# Shaping a minibinder against system killer suppression protein

The target is system killer suppression protein from Alphaproteobacteria, or possibly one domain of it.

Target sequence: MELDFSSKKLRRQMESEAELKKAFGQLAKPIQMRLGVLANAPTLADVPRTPPERCHELKMNLAGRFAVVLKDNWRLIFRPDHQPVPTKEDGGIDPLRVTAIMIEAVDDYHGK

Starting binder sequence: IPEVYIGLTPEEARRKRARYKRTRTFLRILIKNMKGLAEENKGLSEDFDRFMKEFIGNLEQQLRDVKGKE

Co-folded model of the target and the binder:
Amino acid sequence: MELDFSSKKLRRQMESEAELKKAFGQLAKPIQMRLGVLANAPTLADVPRTPPERCHELKMNLAGRFAVVLKDNWRLIFRPDHQPVPTKEDGGIDPLRVTAIMIEAVDDYHGK
Amino acid sequence: IPEVYIGLTPEEARRKRARYKRTRTFLRILIKNMKGLAEENKGLSEDFDRFMKEFIGNLEQQLRDVKGKE
């Protein structure tokens, strides 16, 4: 899929191995692998929902955003980068039609 | 003119081209990083080496596709 970043800071951190390692330490290699998987996937539906990625939609105030697991509770958070966002007949996001995403954060997710 | 620009306003086309340029820059760097990772782990497993070769090959194809859309 096409990847973009929500801020210049995040882009700089993700575009340099040195900056990525400085900002995220032991998460750097997981982040690189997940970015590779996201870039390689033709659509959001092609991102593995199984380990290690465990791609899933977030809930409540983060509904419409998605996560892949990095390590432990750490997540790479992103959203569909379409206007309008592709939807199924039921109004839910259609992952088969998502071909572009916006990377928003690396976050330590403790909510269940 | 690439088909992805057909029917766009000049401003929409400019924004879309700028996005493809950012995607191209990111893909180039990602491919470099993945090649480094593959080289660091080369020869540990034939399955891993084959996976990384295919993985990088797919990224390189996407880079060519994005370059064709600029």

The target's site combines a helical stretch from K29 to N40, the strand from E2 to F5, helical residues R11 and E15, and loop residues M1 and D81. The 70-residue binder meets it with two helices. All structures and outcomes here come from computation, and none has been checked in the laboratory.

Each candidate makes one swap in the binder and is compared with the best design so far, initially the starting sequence.

## R19A

Problem: What happens when R19 in helix 1 shrinks to alanine?

Solution: Predicted affinity decreases. Arginine forms a salt bridge with target D81, whereas the alanine candidate cannot be placed reliably. Losing the charge pair is a likely cause.

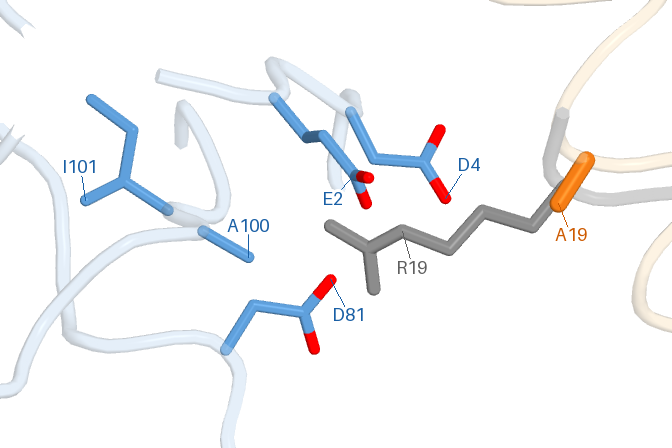
R19A near target E2, D4 and D81, with the old side chain gray, the new one orange and target residues blue. Each close-up shows one of several predicted models, with close polar atoms joined by dashes; the text counts only contacts that most of the models share.

## Y20F

Problem: Does Y20 in helix 1 need its hydroxyl?

Solution: Predicted affinity holds steady with phenylalanine. Either ring only grazes target E2, so the hydroxyl seems to add little. Y20 stays.

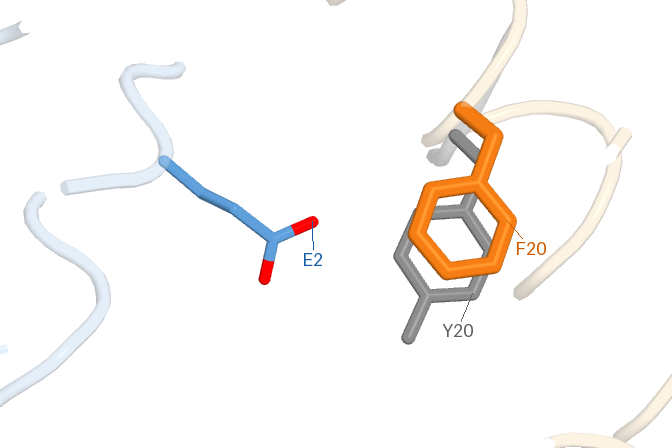
Y20F beside target E2.

## L59V

Problem: How does the smaller valine fare in place of L59 in helix 2?

Solution: Predicted affinity is about the same. Leucine rests against target A39 and N40, while valine just brushes N40. The binder shifts, and new contacts from its R22 to target L3, F5 and E15 may offset losses here and elsewhere. L59 stays.

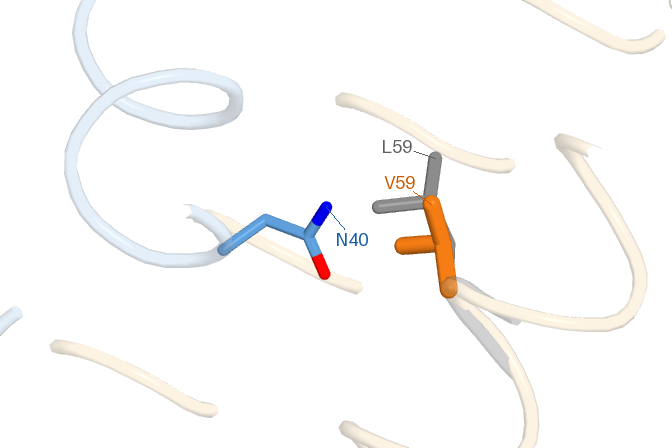
L59V near target N40, with the old binder laid onto the new pose.

## L59E

Problem: What does a negative charge do at the same position?

Solution: It decreases predicted affinity, and no dependable binding arrangement emerges. Glutamate probably pays a penalty for shedding water where leucine covers target A39 and N40.

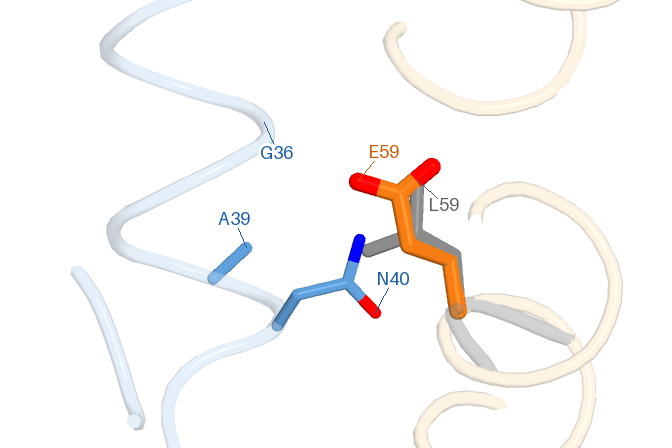
L59E laid onto the earlier pose, near target G36, A39 and N40.

## L59R

Problem: And a positive charge, from arginine?

Solution: Predicted affinity decreases sharply. Leucine's fit against target A39 and N40 again gives way to an uncertain placement, suggesting that neither charge suits this spot.

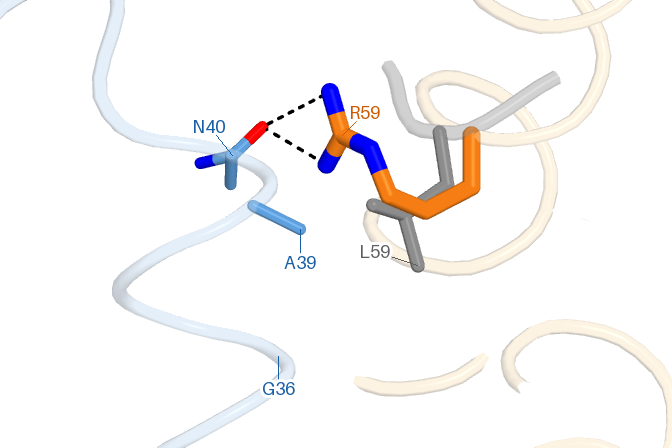
L59R near target G36, A39 and N40.

## Q62L

Problem: What follows when polar Q62 in helix 2 becomes leucine?

Solution: A large decrease in predicted affinity follows. Glutamine hydrogen-bonds to the backbone of target A39. Leucine's side chain cannot, which may be why the modelled complex becomes unreliable.

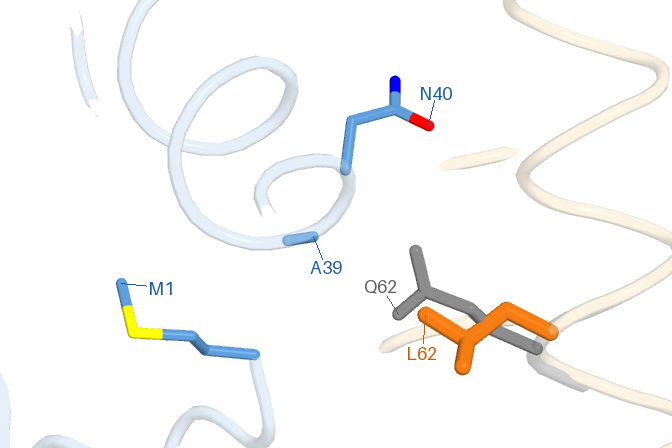
Q62L laid onto the earlier pose, near target M1, A39 and N40.

## N58Y

Problem: How does tyrosine compare with N58 in helix 2?

Solution: Predicted affinity decreases steeply. Asparagine sits at the edge of target N40, and with tyrosine the binder's position is unclear. The ring may be too bulky.

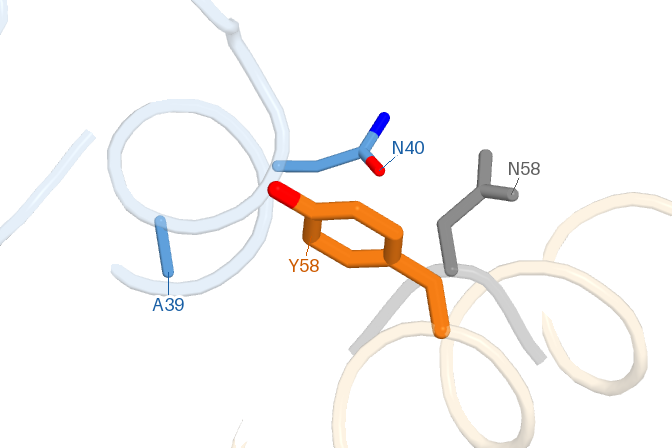
N58Y near target A39 and N40.

## T23Q

Problem: What if T23 in helix 1 lengthens to glutamine?

Solution: Predicted affinity increases. Threonine hardly reaches target E2 and L3, while glutamine lies against E2. A longer polar side chain seems to close the gap to this strand. T23Q is carried forward.

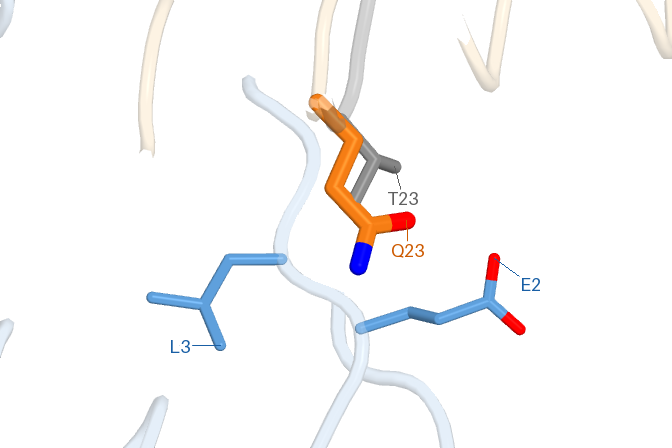
T23Q beside target E2 and L3.

## Q62F

Problem: Can phenylalanine stand in for Q62 in helix 2?

Solution: Predicted affinity decreases greatly. The ring contacts target M1 and A39 but gives up the hydrogen bond to the A39 backbone. Together with Q62L, this suggests that nonpolar contact cannot replace that bond.

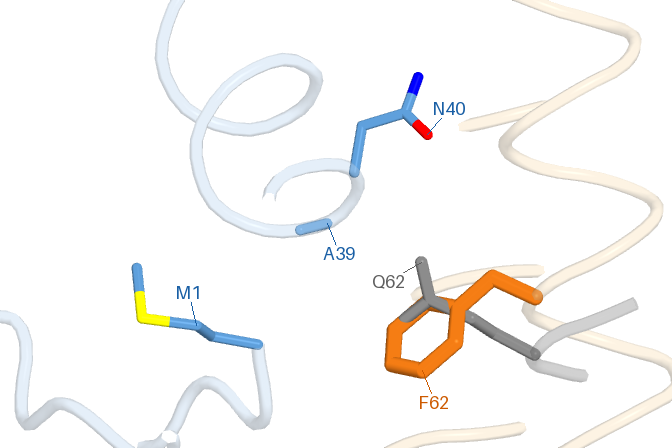
Q62F near target M1, A39 and N40.

## I29Y

Problem: What comes of enlarging I29 in helix 1 to tyrosine?

Solution: Predicted affinity hardly moves. Isoleucine leans on target E15, and tyrosine also reaches M14 and S16, but the wider contact brings no evident benefit. I29 stays.

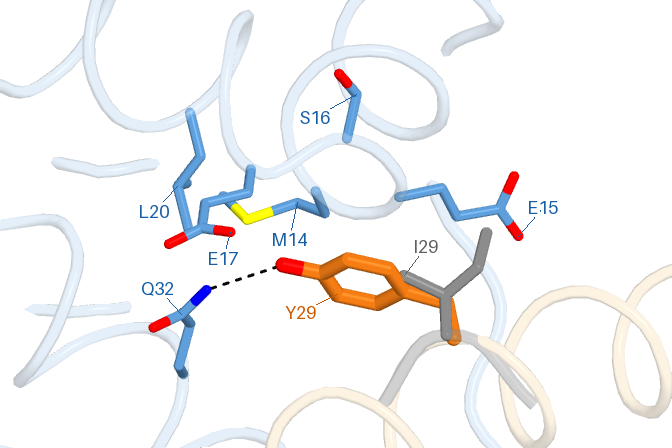
I29Y near target M14, E15 and S16.

## I29V

Problem: And trimming I29 to valine?

Solution: Again predicted affinity is level. Valine keeps the contact with target E15, and binder N58 gains a hydrogen bond to target N40. Position 29 appears tolerant of size, and isoleucine remains.

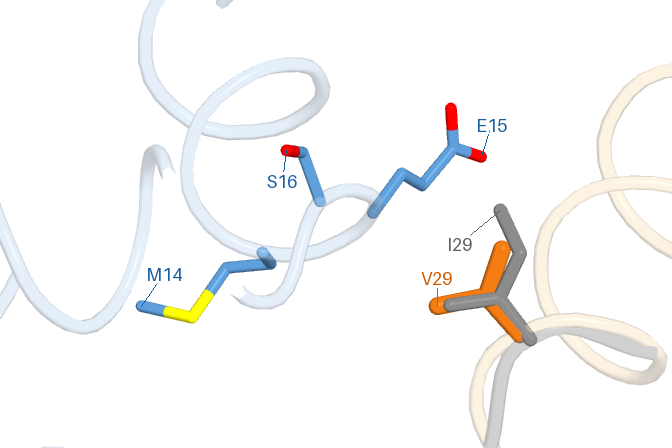
I29V near target M14, E15 and S16.

## L37I

Problem: Does it matter if L37 in helix 1 becomes its isomer, isoleucine?

Solution: Yes, predicted affinity increases. Leucine touches target K29 and M33, and isoleucine only M33 in this model, so local contacts do not explain the gain. It may come from binder N58, which now settles against target N40 and hydrogen-bonds to its side chain and backbone. L37I joins T23Q in the best design so far.

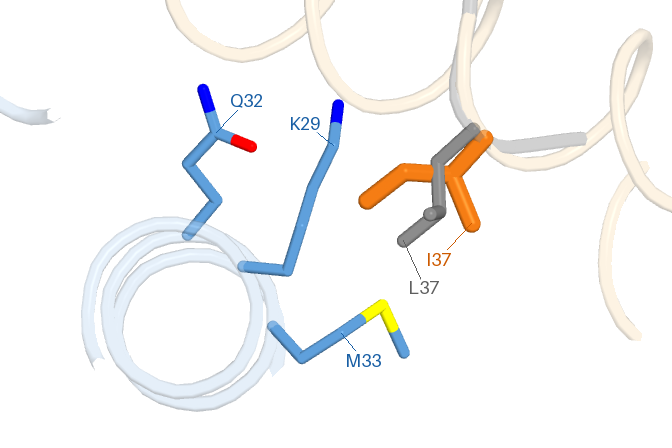
L37I near target K29, Q32 and M33.

## L30M

Problem: How does flexible methionine do in place of L30 in helix 1?

Solution: It causes a large decrease in predicted affinity. Both residues meet target L35 and G36, so the contacts leave this unexplained. Leucine's branched shape may simply fit better.

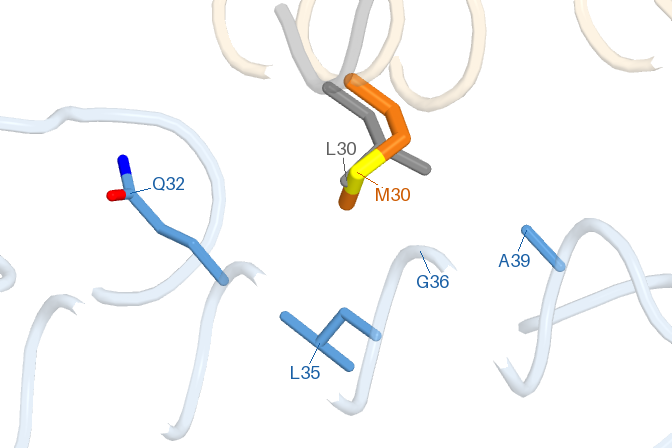
L30M near target L35 and G36.

## L59S

Problem: What about a small polar serine for L59 in helix 2?

Solution: Predicted affinity decreases. Serine hydrogen-bonds to target N40 but loses leucine's packing against A39 and N40. Since valine is tolerated, nonpolar character probably matters more here than length.

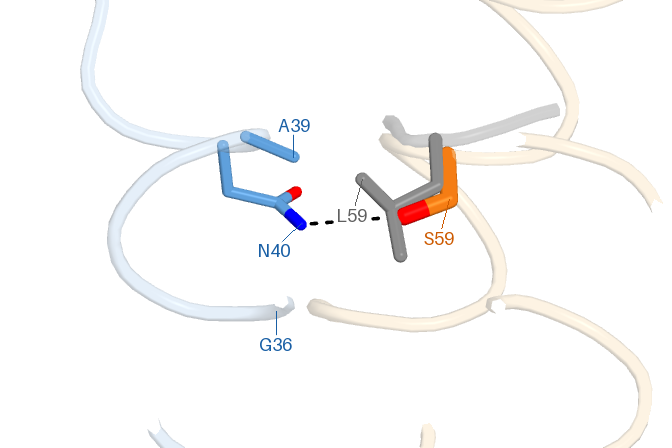
L59S near target G36, A39 and N40.

## F55M

Problem: What happens when F55 in helix 2 trades its ring for methionine?

Solution: Predicted affinity increases greatly. Phenylalanine covers target G36, V37 and N40, while methionine keeps G36 and N40. Elsewhere, binder R19 gains contact with target E2, and binder N58 loses its packing and backbone bond with N40. A flexible chain may follow the target helix more easily than a rigid ring, though the contacts do not establish this. F55M is carried forward.

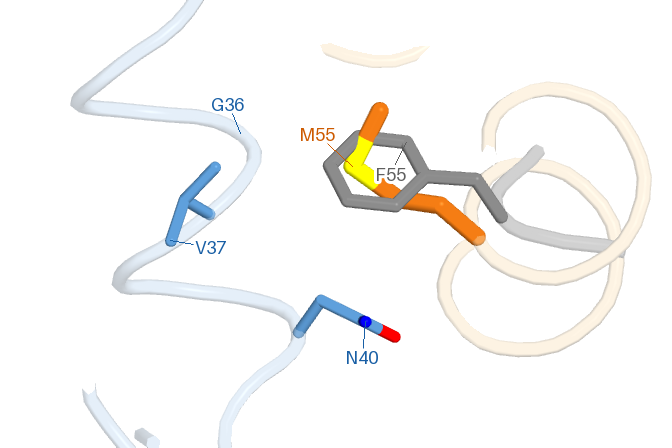
F55M near target G36, V37 and N40.

## M34L

Problem: How does leucine compare with M34 in helix 1?

Solution: Predicted affinity is essentially unchanged. Methionine spans target Q32, M33 and G36, while leucine keeps only M33. New contacts from binder F26, F48 and M55 to target E15, M33 and V37, respectively, may compensate. M34 stays.

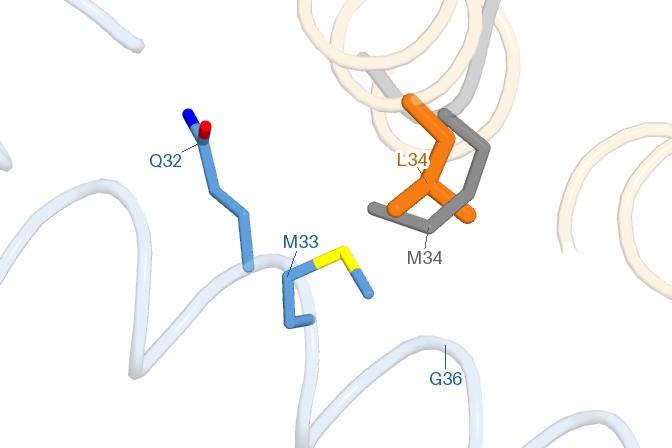
M34L near target Q32, M33 and G36.

## T23Q+L37I+F55M

The best design overall carries T23Q+L37I+F55M. Its predicted affinity is far above that of the start, and its interface is modelled with confidence.

Final binder sequence: IPEVYIGLTPEEARRKRARYKRQRTFLRILIKNMKGIAEENKGLSEDFDRFMKEMIGNLEQQLRDVKGKE

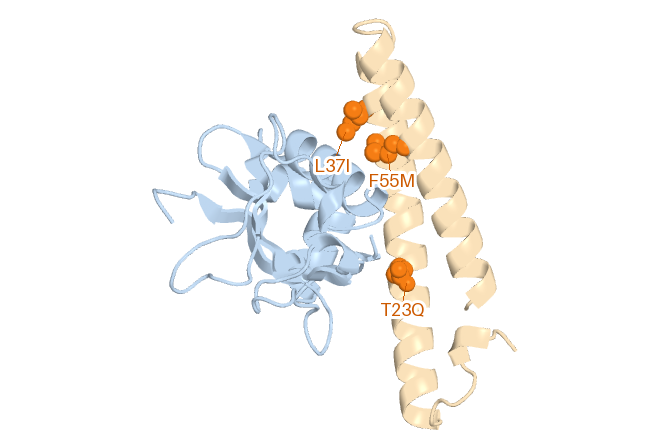
The final complex, with the target pale blue, the binder pale orange and the T23Q+L37I+F55M side chains as orange spheres.

## What this target wants from a binder

The predictions favor a nonpolar face against the target helix from K29 to N40: leucine at binder position 30, isoleucine at 37, methionine at 55, and leucine or valine at 59. Shape appears to matter, since methionine helps at 55 but hurts at 30. Binder F26, never varied here, extends this face to target L3, F5 and L35.

Around that face, the models favor polar side chains. Binder R19 forms salt bridges with target E2, D4 and D81 in the final design, Q23 reaches target E2, N58 hydrogen-bonds to target N40, and Q62 to the backbone of target A39. Binder positions 20, 29 and 34 tolerate the swaps tried.

The predictions argue against removing the charge at 19, placing charged residues or serine at 59, putting a bulky ring at 58, or trading the hydrogen bond at 62 for a nonpolar side chain.